# Refining a minibinder against a Nocardia carrier domain-containing protein

Target sequence: MPNPTEPAAVAGAAVCDLFAQELKTPVQLDDVIEQLPNIESVRFMRILTRIEDHFGIVLDDEAVFAVATVGELAQIVAEPSSGTHA

Starting binder: SEDDVEEIIEKILEILDKPPNIEEFEKILEIIEKIKKKVKDDEDEKEALKELLRILRRLLKYKLSKMDKDSKEYKRLKKLLKRVERLLRRFR

The target is a carrier domain-containing protein from Nocardia, possibly just one domain of it, and the binder is a 92-residue miniprotein. All structures and binding effects described here are computed predictions, not measurements.

The site is mostly helical. The target offers nonpolar V42, M45, L48 and F65, alongside T49, basic R46 and R50, and acidic E40, E52, D53 and D61. The starting binder meets it mainly with helix 3, assisted by helix 1. Each variant is compared with its parent, the best design so far, and every replacement is in the binder.

## Variant 1: I55V/R58E

In helix 3, binder I55 rests against target R46. Binder R58 lies across target M45, L48 and F65, hydrogen-bonds to T49 and forms salt bridges with E52 and D61. In the presence of I55V/R58E, predicted binding appears greatly diminished.

No reliable bound arrangement emerges. Glutamate facing two target acids is a plausible cause, but its effect cannot be separated from that of the smaller valine.

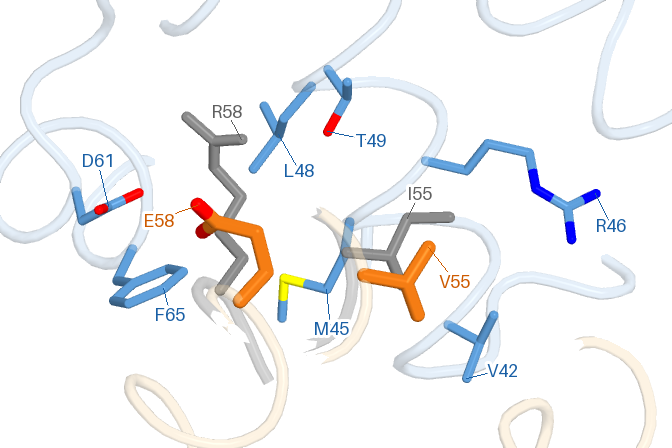
I55V/R58E laid onto the parent's pose, with old side chains gray, new ones orange, and target residues including M45, R46 and D61 blue. Throughout, dashed lines are the polar contacts of just the one model drawn; the text counts only contacts that most of the models share.

## Variant 2: D4E

Binder D4 sits in a loop and has no lasting contact with the target. With D4E, modelled binding is probably indistinguishable from the parent's. The glutamate keeps the charge and also finds no partner, and the parent is retained.

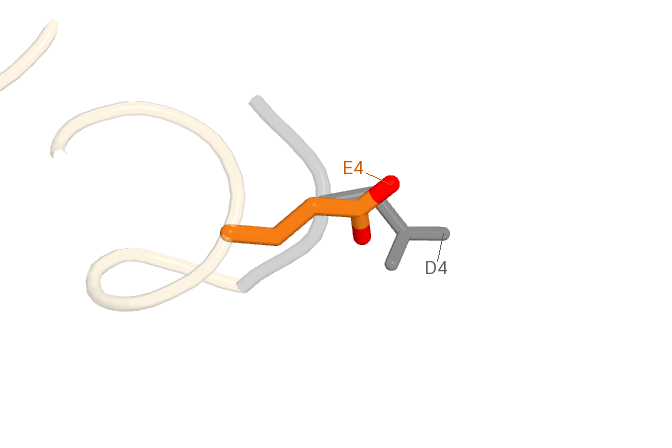
D4E, with no target residue near enough to draw.

## Variant 3: E51L/R54K

In helix 3, binder E51 pairs with target R50, while binder R54 touches target T49 and forms salt bridges with E52 and D53. Probably, E51L/R54K leaves the binder holding the target less tightly in the model.

The binder's placement becomes uncertain. Leucine cannot form a salt bridge, and lysine may span two acids less well than arginine does, so either could be responsible.

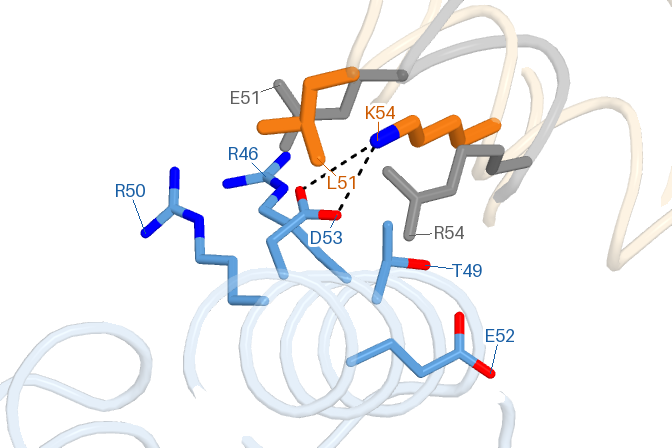
E51L/R54K near target T49, R50, E52 and D53.

## Variant 4: E51V

Binder E51, the salt-bridge partner of target R50, becomes a small nonpolar residue. After E51V, the predicted affinity is higher, and this variant becomes the parent.

The valine only grazes target T49 and D53. Elsewhere, binder E10 gains a salt bridge with target R46, and binder I55 gains contact with target T49. The benefit may come from these neighboring adjustments more than from valine itself.

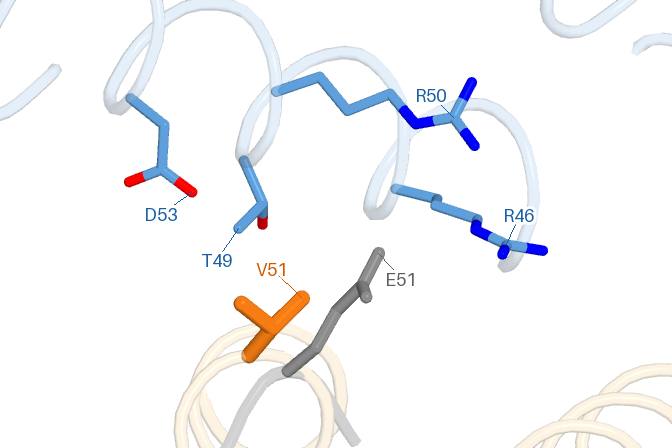
E51V with target R46, T49, R50 and D53.

## Variant 5: Y62R

Binder Y62, further along helix 3, lies against target M45 and F65. In the presence of Y62R, computed binding appears diminished.

Arginine reaches the same two residues, but binder K61 loses its salt bridge with target D61. An aromatic ring probably suits methionine and phenylalanine better than a charged group that prefers water.

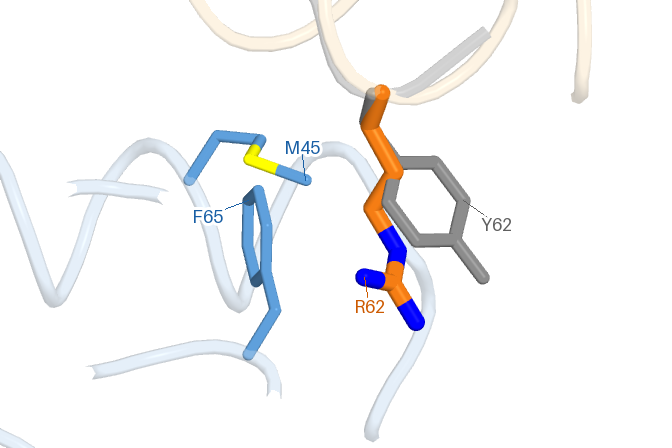
Y62R beside target M45 and F65.

## Variant 6: R58I

Binder R58 combines nonpolar contact at target M45, L48 and F65 with polar bonds to T49, E52 and D61. The prediction flags R58I as probably binding far more loosely than the parent.

The model settles on no dependable complex. Short, branched isoleucine gives up the polar bonds and presumably lacks the reach to compensate through packing.

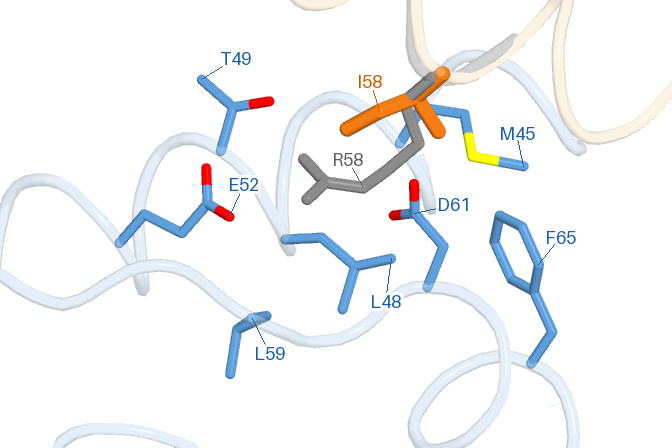
R58I laid onto the parent's pose, near target M45, L48, E52 and D61.

## Variant 7: I55M

Binder I55 now nestles against target M45, R46 and T49. Probably, I55M leaves the binder gripping much less tightly, according to the prediction.

No convincing docked position remains. Methionine is also nonpolar, which suggests that the compact, branched shape of isoleucine matters here.

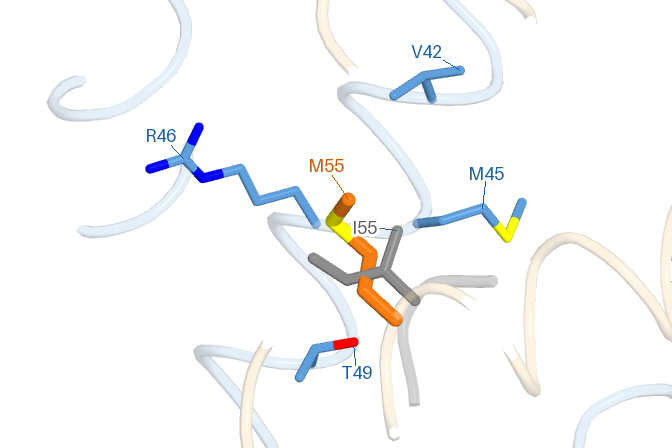
I55M with target V42, M45, R46 and T49.

## Variant 8: R58W

Tryptophan replaces binder R58, which spans the target's M45, L48 and F65 patch and bonds to T49, E52 and D61. After R58W, the computed affinity is higher, and the replacement joins E51V in the parent.

The ring contacts target M45, L48, E52, L59, D61, V64 and F65. Binder R54 gains a hydrogen bond to the backbone of target T49, and binder K61 meets target F65, although the two contacts gained elsewhere with E51V disappear. Covering more nonpolar surface with a broad ring seems to outweigh the lost salt bridges.

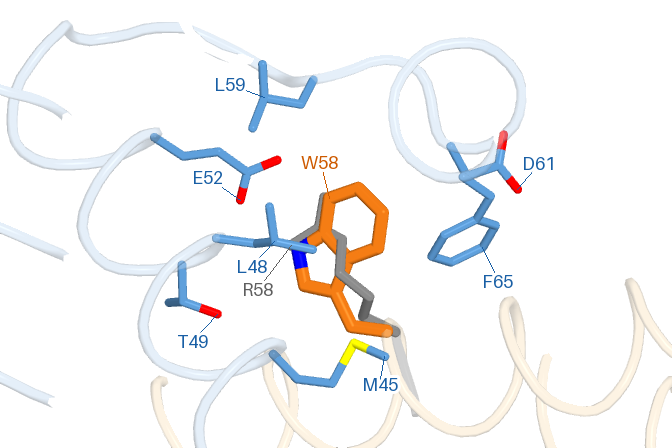
R58W among target M45, L48, L59, D61 and F65.

## Variant 9: I55L

In this parent, binder I55 touches target M45 and R46. In the presence of I55L, modelled binding appears diminished.

Leucine keeps only target M45, and the binder shifts. Binder L13 and E47 pick up target V42 and R50, respectively, but binder R54 lets go of target T49 and D53. Moving a side-chain branch by one carbon apparently changes how the helix sits.

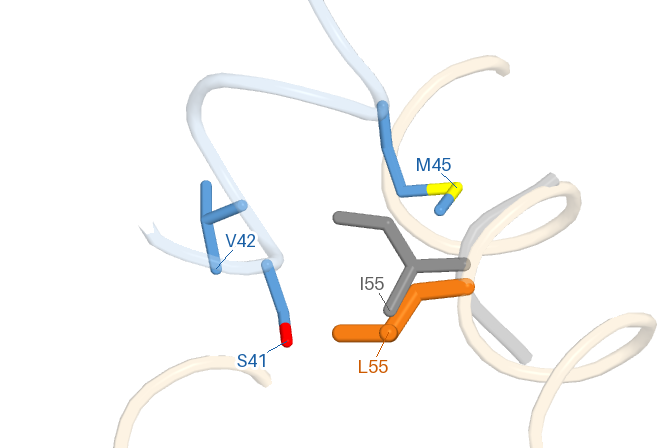
I55L near target S41, V42 and M45, with the parent laid onto the new pose.

## Variant 10: R54N/I55E

Binder R54 holds target T49, E52 and D53, while binder I55 leans on target M45 and R46. With R54N/I55E, predicted binding is probably much looser than the parent's.

Asparagine scarcely reaches target T49. Glutamate forms a salt bridge with target R46 but loses M45, while binder L59 and Y62 gain target V42 and S41, respectively. The new contacts seem not to repay the losses, though neither replacement can be blamed alone.

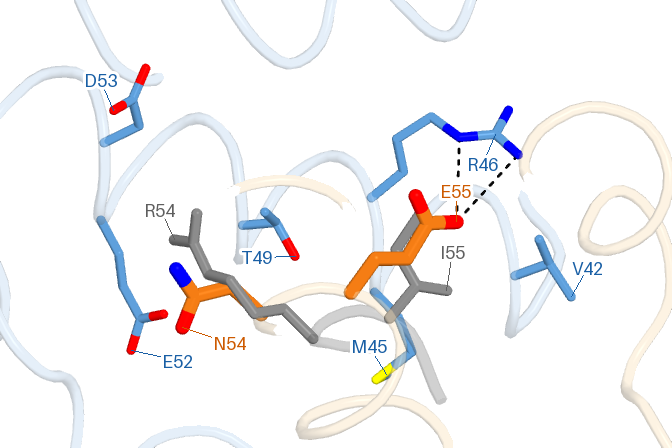
R54N/I55E with target M45, R46, T49, E52 and D53.

## Variant 11: R54T

Binder R54, bonded to the backbone of target T49 and to E52 and D53, now changes alone. Probably, R54T leaves the modelled binder attached far less tightly.

Threonine still touches target T49 but makes none of those bonds, and binder W58 loses target V64. The position likely needs length and positive charge to engage the acidic pair.

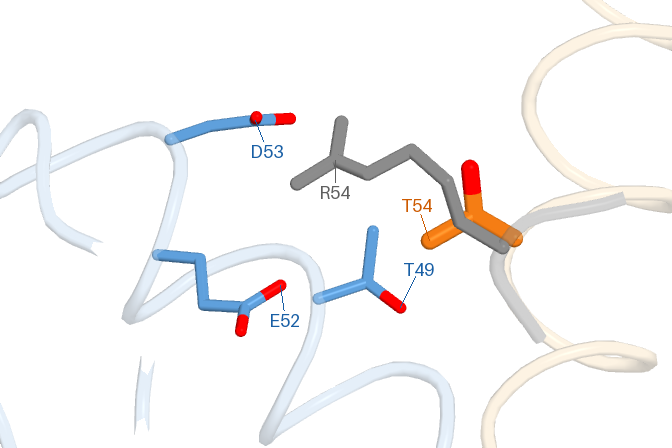
R54T facing target T49, E52 and D53.

## Variant 12: L16F

On helix 1, binder L16 sits against target V42. After L16F, the expected affinity is lower. Although larger, phenylalanine only brushes that valine, perhaps because its rigid ring fits the available space poorly.

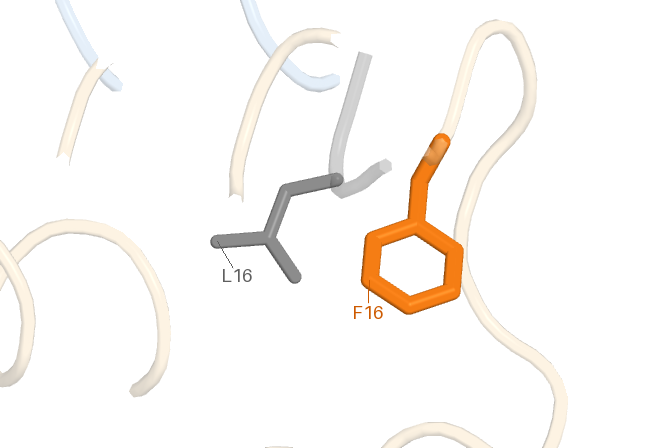
L16F, with the parent laid onto the new pose and no target residue close enough to draw.

## Variant 13: L16S

Small, polar serine takes the place of binder L16, which contacts target V42. In the presence of L16S, predicted binding appears sharply diminished.

Serine makes only glancing contact with target E40 and V42, while binder L59 picks up that valine. Together with L16F, this suggests a preference for a medium-sized nonpolar side chain.

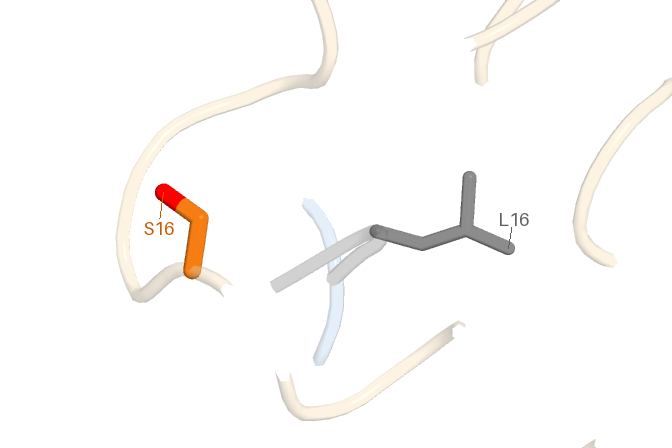
L16S, with the parent laid onto the new pose and no target residue within drawing range.

## Variant 14: D17H

Binder D17, also on helix 1, touches target V42. With D17H, computed binding is probably indistinguishable from the parent's, so the replacement is not kept.

Histidine retains target V42 and adds packing and a hydrogen bond with E40. The contacts do not explain why this brings no gain.

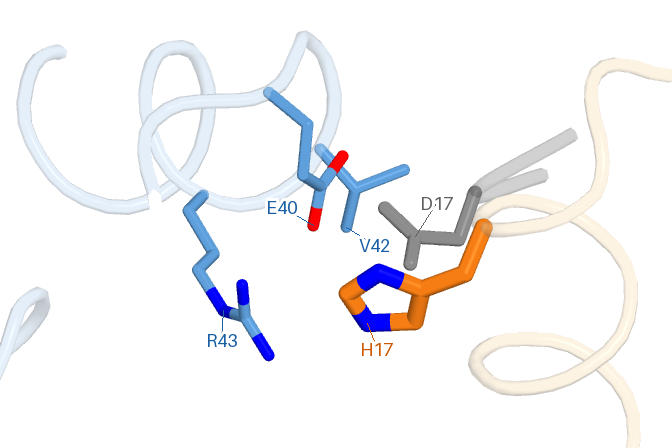
D17H beside target E40, V42 and R43.

## Variant 15: Y62E

Binder Y62 covers target M45 and F65. Probably, Y62E leaves the binder holding on far less tightly in the prediction.

The variant cannot be placed with confidence. As with Y62R, a charge replaces a ring against nonpolar surface, and the shorter glutamate may preserve even less packing than arginine.

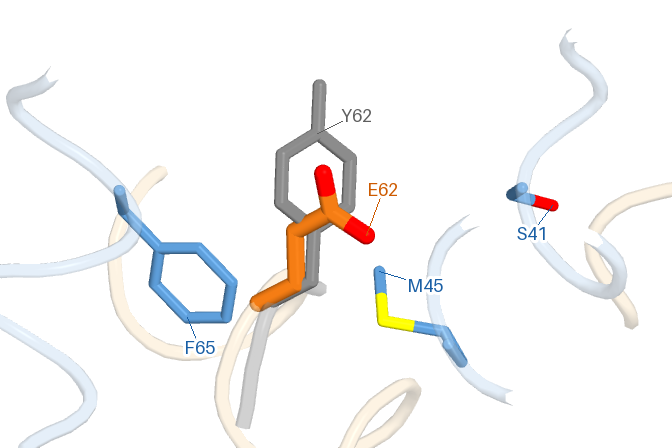
Y62E laid onto the parent's pose, near target S41, M45 and F65.

## Variant 16: D17K/V51E

Binder D17 touches target V42, while binder V51, which reverts here to its starting glutamate, has no persistent contact in this parent. After D17K/V51E, the predicted affinity is much higher, and both replacements are carried forward.

Lysine keeps target V42 and forms a salt bridge with E40, despite lying near the target's positive R43. Glutamate pairs with both target R46 and R50, while binder W58 loses target V64. Better charge matching in two places is the likely reason, but the credit cannot be divided. Since E51V helped earlier, the preference at binder position 51 may depend on the surrounding residues.

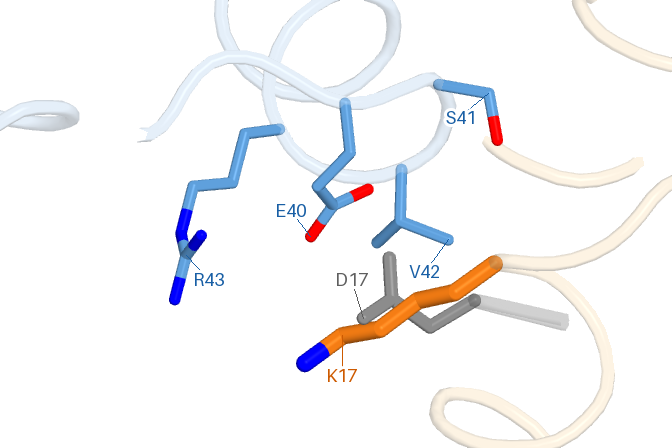
D17K with target E40, S41, V42 and R43.

## Variant 17: E45A

Binder E45 lies in helix 3 without a stable target partner. In the presence of E45A, modelled binding appears unaffected. Alanine likewise stays clear of the target, which probably explains the indifference, and the parent stands.

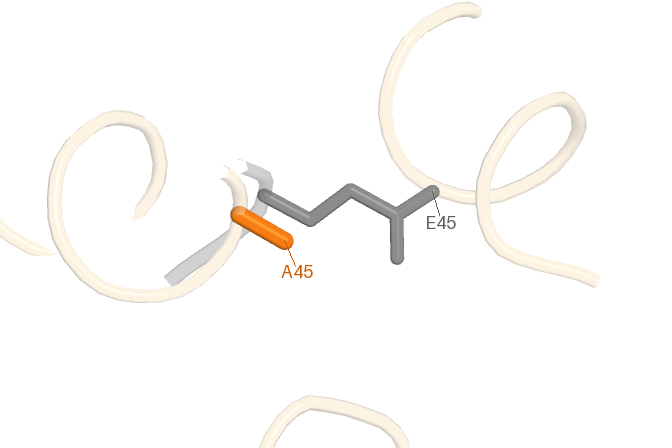
E45A, with no target residue close enough to show.

## Variant 18: W58M

Binder W58 contacts target M45, L48, L59, D61 and F65. The prediction flags W58M as probably binding far more loosely than the parent.

Methionine keeps only target M45 and L48, although binder K61 regains its salt bridge with target D61. A slim, flexible chain apparently cannot cover the patch as the ring does.

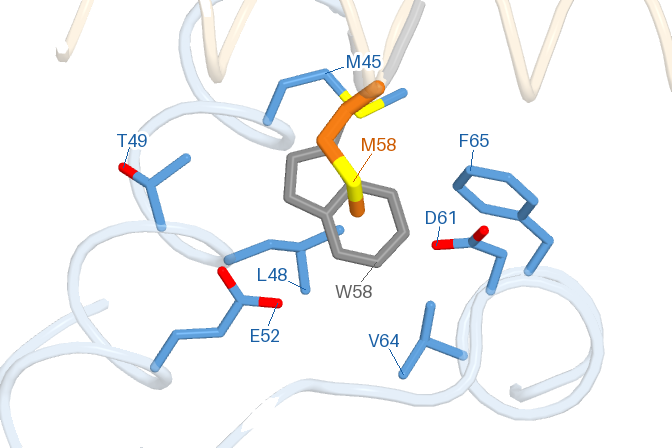
W58M among target M45, L48, D61 and F65.

## Variant 19: W58H

A smaller ring replaces binder W58, which stretches from target M45 and L48 to L59, D61 and F65. Probably, W58H leaves the binder less tightly bound in the model.

Histidine keeps target M45 and L48 and hydrogen-bonds to E52 and D61, while binder I55 and K61 lose target V42 and F65, respectively. The polar bonds, reminiscent of the original arginine's, may explain why histidine costs less than methionine.

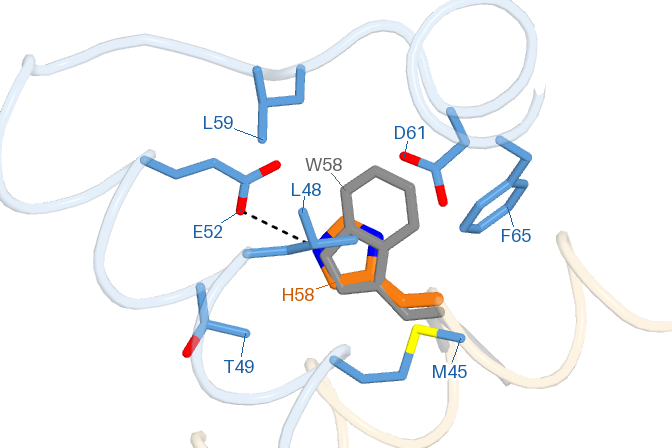
W58H with target M45, L48, E52 and D61.

## The final design and what the target favors

The best design is variant 16, predicted to bind far more tightly than the start. Because position 51 returns to glutamate, its net change is D17K/R58W.

Final binder: SEDDVEEIIEKILEILKKPPNIEEFEKILEIIEKIKKKVKDDEDEKEALKELLRILRWLLKYKLSKMDKDSKEYKRLKKLLKRVERLLRRFR

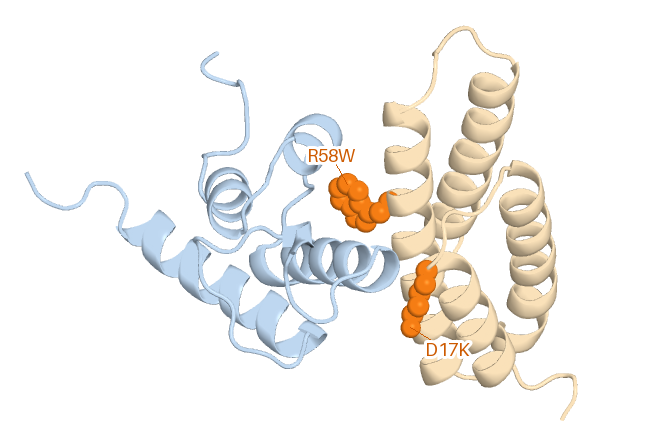
The final complex, with the target pale blue, the binder pale orange and the D17K/R58W side chains as orange spheres.

The predictions favor a nonpolar center carried by binder helix 3. Position 58 does best with broad tryptophan over target M45, L48 and F65, position 55 with isoleucine against target V42, M45 and R46, and position 62 with aromatic tyrosine on target M45 and F65. Binder L59 and K61 add packing but are untested by replacement. Leucine is preferred at binder position 16, although it is not among the final design's steady contacts.

Around this center, the predictions favor long side chains of complementary charge. Binder R54 serves target E52 and D53. Binder K17 and E51, favorable as a pair, face target E40 and the basic R46 and R50, respectively.

In the binder, the predictions argue against shrinking W58, reshaping I55, shortening R54, placing a charge at 62, or exchanging L16 for a bulky ring or a small polar residue.